Substitutions in a nanobody against thioredoxin

The starting design is a 119-residue nanobody directed at thioredoxin, a small redox protein, from Eubacteriales.

Target sequence: MAKIVSTEEFREEIKNGVTLVDFFATWCGPCKMLAPVLEELATEMEGKAKIIKVDIDESAELADEFRISSVPTMMIFKDGKQEDMMVGFLPKDRIKETLEAHV

Starting nanobody: QLQLVESGGGLVQPGGSLRLSCEASGFVDRILVTYWYRQAPGKQRELVAFITSAGVIRYADSVKGRFTISRDNAKNTVYLQMNSLRPEDTAIYYCVTADDMEYDSRMYWGKGTPVTVSS

Backbone model:
């Protein structure tokens, strides 16, 4: 299950391992389409990578820090360092391919 | 192309009021949400309030009870009524909208309107 995290939880979650972060908003149609895709991906990546979500309206400071100008925006972190970014809705296999490249 | 023009900022004494306006033009039928953000000198940008196309409204705790966001669809304008202003409300206030595109929602920022609250 892709957990929606607070700002403090985000910083803790990205510290170690490979983490995919979905920056989203509740008013965003493409974000709603992406949600079930990420639930499937979280199950498939169990033990390999974490998938978390950040609501840009709940964590506006994170949206500013990472210069989020479009939603959804997915970022891949490895051991606290941003390694990759994807903007907009993508099918599961495309996201999985990119994420596995960092595992 | 969506364009935003903020107005209504200025210099005001503590306890005073200002009304900010954000007029949208261009492809306004796709606007999903309009925000007011602010940024004080040397500080991070802060979400102040937003109103969605569905009429959902939210305020930051620091302004709740003092600020009111509203929308006039006939004028494609969103307002921020700011009452009981305090020195800590001093900032540049930005109007921000998000549109509805097929695979993402893009956010557009206005140029900002400065508000100074001081004696």
């Amino acid at each position: 299950m892709a957990k929606i995290v607070s700002t403090e939880e985000f910083r803790e979650e990205i510290k170690n391992g490979v983490t995919l972060v979905d920056f989203f908003a509740t008013w965003c149609g493409p974000c709603k389409m992406l949600a079930p895709v990420l639930e499937e991906l979280a199950t498939e990546m169990e033990g390999k990578a974490k998938i978390i979500k950040v609501d840009i309206d709940e964590s506006a400071e994170l949206a500013d820090e990472f210069r989020i100008s479009s939603v959804p925006t997915m970022m891949i972190f490895k051991d606290g360092k941003q390694e990759d970014m994807m903007v907009g809705f993508l099918p599961k296999d495309r996201i999985k391919e990119t994420l596995e490249a960092h595992v | 192309q969506l364009q935003l023009v903020e107005s209504g900022g200025g210099l005001v004494q503590p306890g005073g009021s200002l009304r900010l306006s954000c007029e949208a033009s261009g492809f306004v039928d796709r606007i999903l949400v309009t925000y007011w953000y602010r940024q004080a000198p040397g500080k991070q940008r802060e979400l102040v309030a937003f109103i969605t196309s569905a009429g959902v409204i939210r305020y930051a705790d620091s302004v709740k009870g003092r600020f009111t966001i509203s929308r006039d669809n006939a004028k494609n304008t969103v307002y921020l009524q700011m009452n009981s202003l305090r020195p800590e409300d001093t900032a540049i206030y930005y109007c921000v909208t998000a549109d509805d595109m097929e695979y993402d929602s893009r956010m557009y920022w206005g140029k900002g309107t400065p508000v100074t609250v001081s004696s």

All structures and binding changes here are computational predictions, not laboratory observations. Numbering runs sequentially along each chain, without an antibody scheme.

The nanobody gathers L32, V33 and Y35 of CDR1, and A98 and S105 of CDR3, around the target's loop residue W27. CDR3 also pairs backbone to backbone with target S69, V71 and F89. Binder R45 in the framework and R58 in CDR2 form salt bridges with target D64 and E58, respectively. Each candidate is made from, and compared with, the best design so far, called the reference.

1. S105Y replaces a CDR3 serine that rests against target W27 and hydrogen-bonds through its backbone to target S70 and V71. Relative to the reference, predicted binding deteriorates sharply. No reliable complex emerges, probably because the ring needs more room than this site offers.

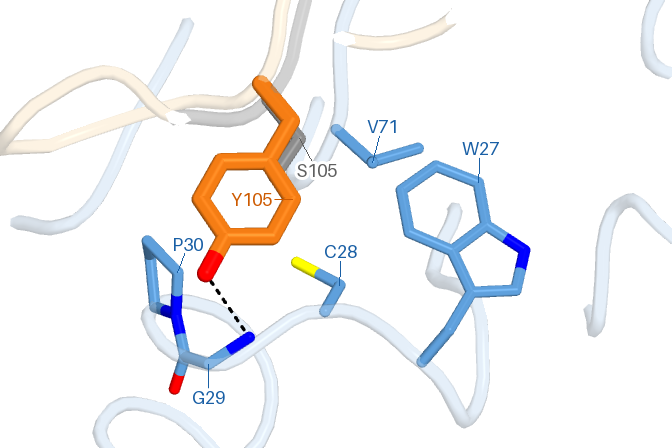
S105Y beside target W27, C28, G29, P30 and V71, with the old side chain gray, the new one orange and target residues blue. These views use one predicted model apiece and draw its polar contacts as dashes; the text goes by what most predictions agree on, which may be fewer bonds.

2. R106A shortens a CDR3 arginine that only grazes target S69 and S70. Modelled binding is on par with the reference, which is retained. Alanine grazes the same residues, and binder R45 loses its packing against target D64. The long charged side chain seems to contribute little.

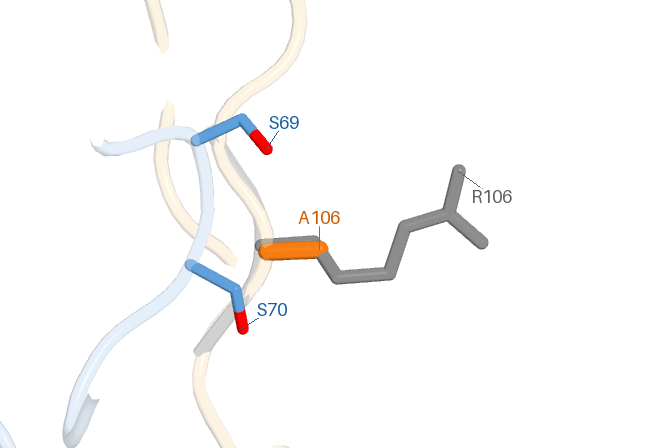
R106A beside target S69 and S70.

3. V33R puts arginine in place of a CDR1 valine lying against target W27. Predicted binding to the target: greatly reduced. The nanobody cannot be placed with confidence; a long, charged chain presumably suits the indole ring's surroundings less well than a compact hydrophobic one.

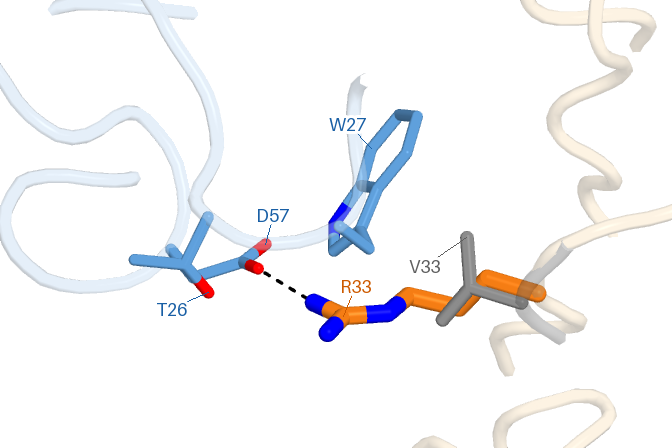
V33R with target T26, W27 and D57.

4. M107F changes a CDR3 methionine that touches target I56 and S69 and shares a backbone hydrogen bond with the latter. The computed effect on binding is favorable, and this becomes the reference. Phenylalanine keeps those contacts and adds target W27, I68, S70 and V71, suggesting that it fills a largely hydrophobic hollow. Binder T52 now meets target W27 and binder D104 packs against target S70, though binder S105 loses its bond to that serine.

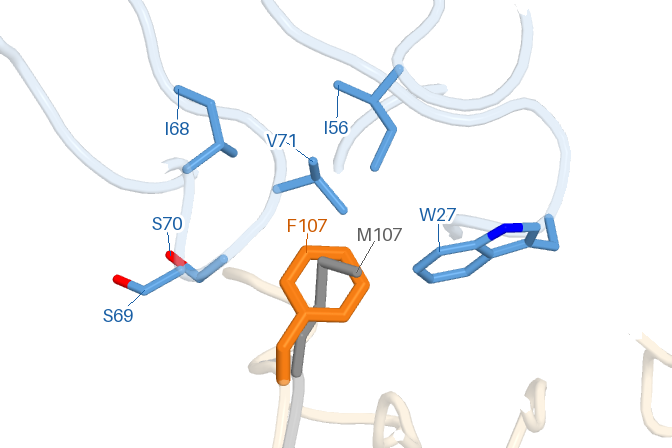
M107F among target W27, I56, I68, S69, S70 and V71.

5. F107L exchanges that ring, which spans target W27, I56 and I68 through V71, for leucine. The complex is predicted to be less stable. Leucine holds only target S69, and the packing gained by binder T52 and D104 disappears. Hydrophobicity without the ring's reach appears insufficient.

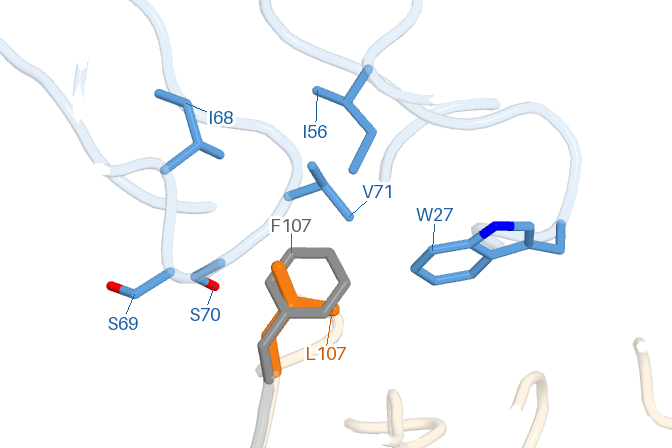
F107L among target W27, I56, I68, S69, S70 and V71.

6. S105M lengthens the serine beside target W27 and V71. The prediction: a much worse binder. Methionine reaches target C28 and P30, but binder L32 and T52 lose target W27, and binder F107 loses target I68. The added bulk may wedge the surfaces apart.

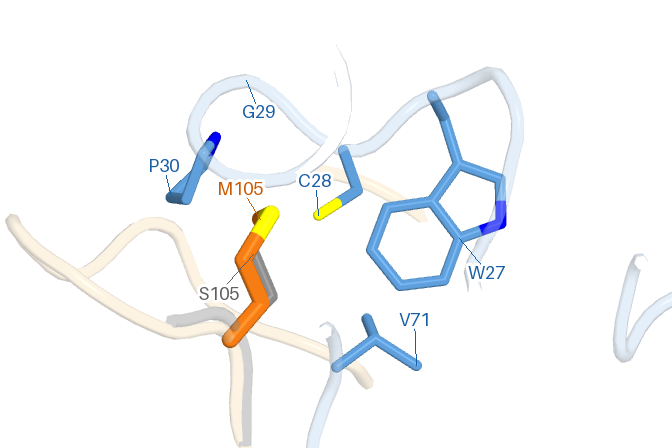
S105M with target W27, C28, G29, P30 and V71.

7. E102W replaces a CDR3 glutamate that just brushes target P30. Against the reference, modelled binding deteriorates. Tryptophan makes equally scant contact, so the contacts do not explain the decline.

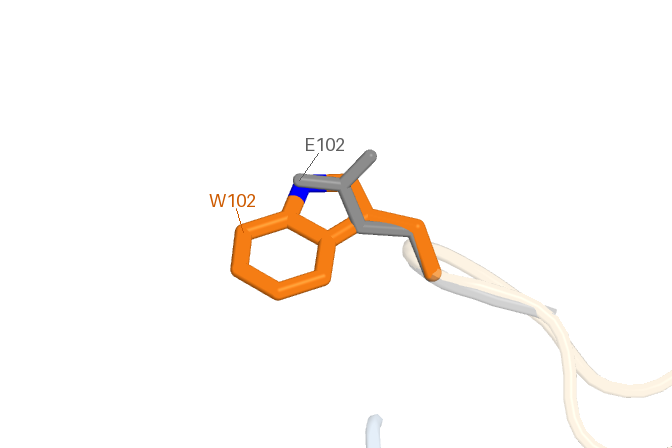
E102W, with no target residue near enough to draw.

8. S105E introduces a negative charge where serine meets target W27 and V71. Predicted binding is far worse than that of the reference. Glutamate adds packing with target C28, P30 and V71 and a hydrogen bond to the backbone of target G29. Crowding and the cost of burying a charge probably outweigh these gains.

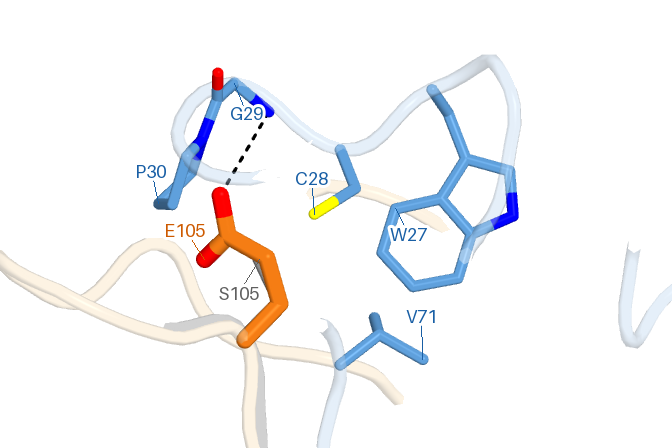
S105E with target W27, C28, G29, P30 and V71.

9. S105G removes the side chain that leans on target W27. Expected binding to the target: strongly reduced. No dependable pose is found. Glycine cannot crowd anything, so lost packing or a more flexible loop is the likelier cause.

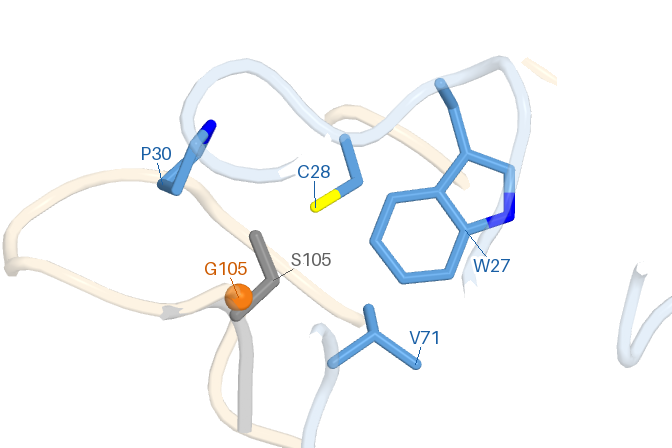
S105G with target W27, C28, P30 and V71.

10. L32W enlarges a CDR1 leucine in contact with target W27. The modelled effect on binding is detrimental. The new ring hardly reaches that residue, binder D104 loses its hydrogen bond to target S70, and binder F107 loses target I68. The larger side chain apparently cannot settle where leucine does.

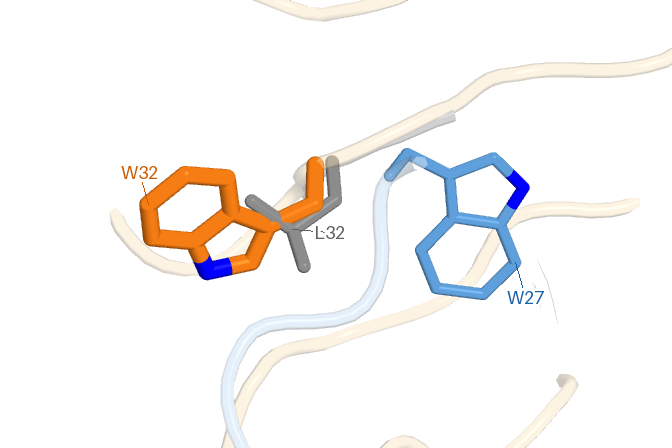
L32W beside target W27.

11. Y35F removes the hydroxyl from a CDR1 tyrosine that both packs against and hydrogen-bonds to target W27 and D57. The computed complex is far less stable. Phenylalanine retains only packing with target W27, which binder T52 no longer touches. This points to an important polar role for the hydroxyl.

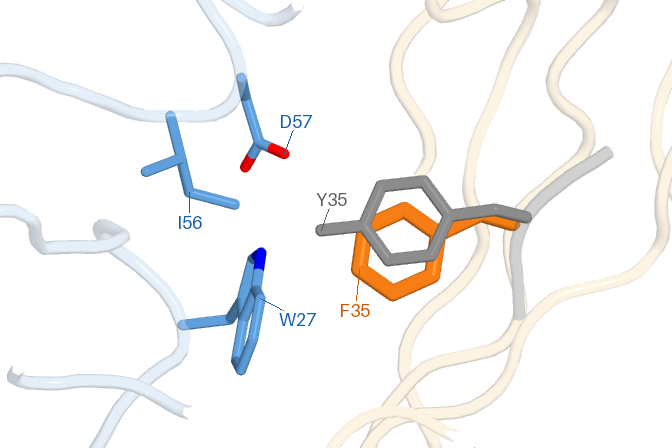
Y35F with target W27, I56 and D57.

12. S105A takes the hydroxyl off the serine next to target W27 and V71. The prediction: a better binder, and the new reference, carrying M107F+S105A. Alanine keeps the same packing and backbone bond, so contacts alone do not explain the gain. A methyl group may be cheaper to bury in this tight space.

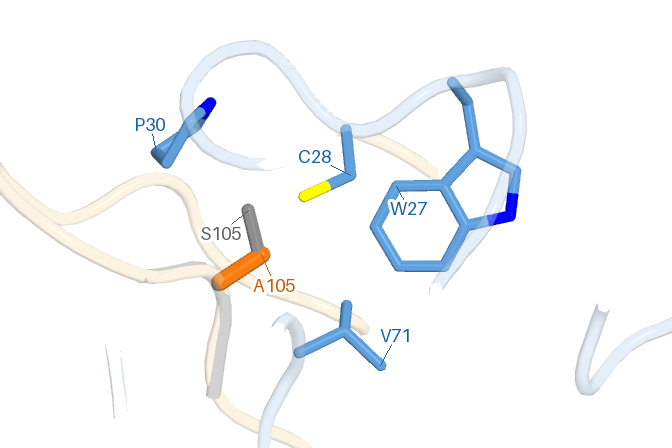
S105A with target W27, C28, P30 and V71.

13. F107N puts a small amide in place of the ring lying across target W27, I56 and I68 through V71. Relative to the reference, predicted binding falls steeply. The pose becomes uncertain, consistent with a hollow that needs a broad nonpolar occupant.

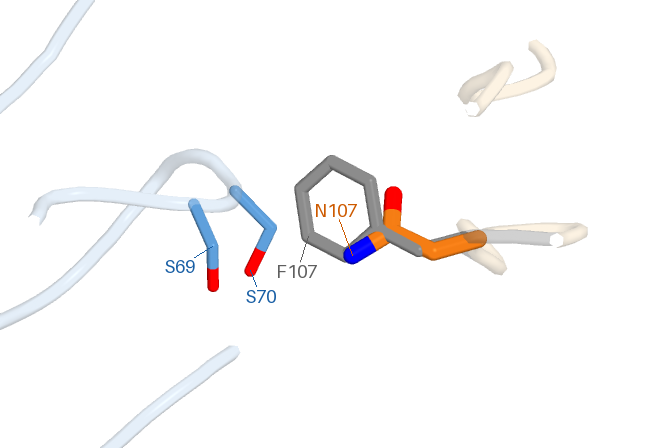
F107N near target S69 and S70, with the old binder laid onto the new pose.

14. A105Q extends the alanine that touches target W27 and pairs with the backbone of target V71. Modelled binding is much worse than that of the reference. There is no trustworthy pose to inspect. Glutamine is uncharged, so size is the likely problem it shares with glutamate.

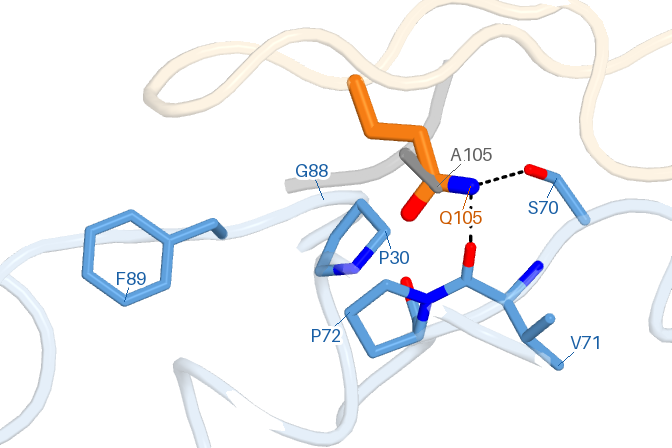
A105Q near target P30, S70, V71, P72, G88 and F89, with the old binder laid onto the new pose.

15. Y35V swaps the tyrosine bonded to target W27 and D57 for a short, branched residue. Computed binding to the target: greatly reduced. Valine touches only target W27. Binder Y37 picks up target D57 and binder R45 meets target A60, but binder L32 loses target W27 and binder Q44 loses hydrogen bonds to target E61 and D64. The rearrangement seems a poor replacement for the tyrosine's bonds.

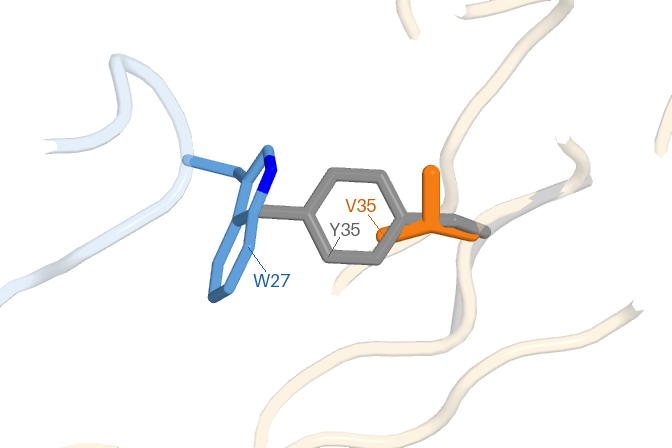
Y35V near target W27, with the old binder laid onto the new pose.

16. Y35H offers a smaller, polar ring to the tyrosine's partners, target W27 and D57. The predicted effect on binding is neutral, and tyrosine stays. Histidine packs against target W27 and hydrogen-bonds to target D57, which binder L47 now touches too. Binder Q44 loses its bond to target D64, and binder A105 its packing with target W27. Since phenylalanine and valine lack the bond to target D57, keeping it may be what matters.

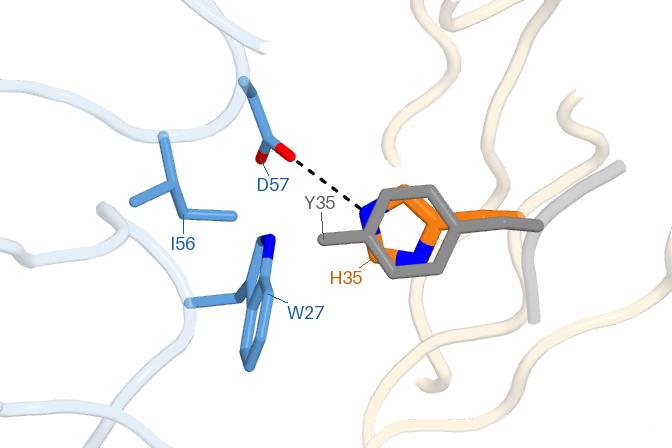
Y35H with target W27, I56 and D57.

17. D100L replaces a CDR3 aspartate that skims target P30. The modelled complex is more stable, and this candidate becomes the reference. Leucine now packs against the proline, whose nonpolar ring probably suits a hydrocarbon neighbor better than a carboxylate.

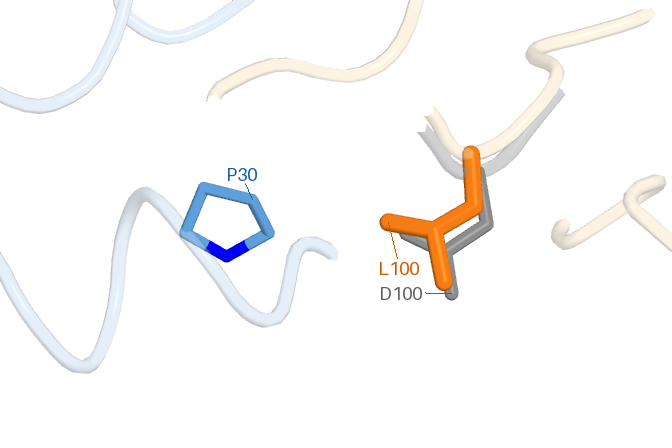
D100L beside target P30.

18. V33Y places an aromatic ring where valine sits against target W27. The prediction: a far worse binder, leaving the reference unchanged. No convincing complex results. Taken with the arginine candidate, this suggests that space here is limited.

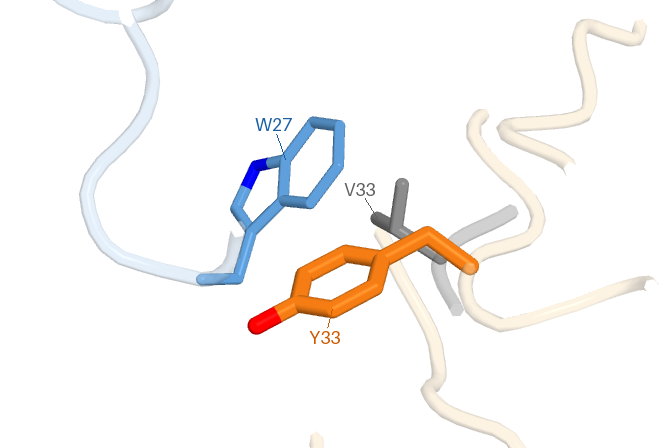
V33Y beside target W27.

The best design overall is D100L+S105A+M107F. It has a confidently modelled interface and is predicted to bind far better than the start.

Final nanobody: QLQLVESGGGLVQPGGSLRLSCEASGFVDRILVTYWYRQAPGKQRELVAFITSAGVIRYADSVKGRFTISRDNAKNTVYLQMNSLRPEDTAIYYCVTADLMEYDARFYWGKGTPVTVSS

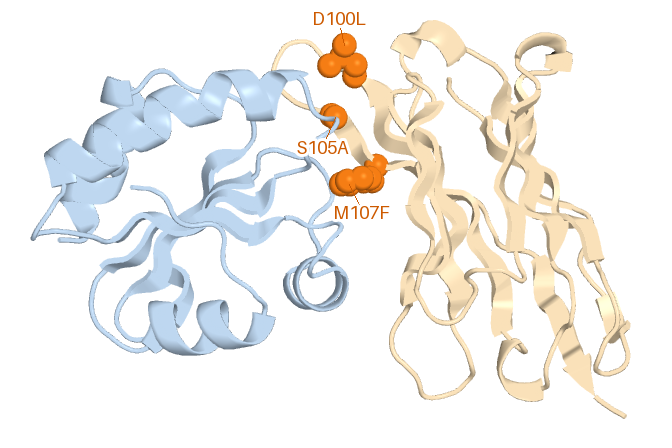
The whole final complex, with the target pale blue, the binder pale orange and the side chains that differ from the start as orange spheres.

The predictions favor a binder that fits closely around target W27 while pairing its CDR3 backbone with target S69, V71 and F89. Among the residues tried, binder position 107 does best with phenylalanine, which reaches target W27, I56, I68 and V71. Position 105 favors alanine, with serine next, and position 100 favors nonpolar leucine against target P30. Position 35 appears to need a ring that can hydrogen-bond to target D57, either tyrosine or histidine. Binder L32 and V33 are best left as modest aliphatic residues, while R106 tolerates shortening.

The predictions argue against bulk at binder positions 32, 33 and 105, glycine at 105, tryptophan at 102, a smaller or polar residue at 107, and a purely nonpolar one at 35. Extra contacts seem to help only where there is room for the side chain that makes them.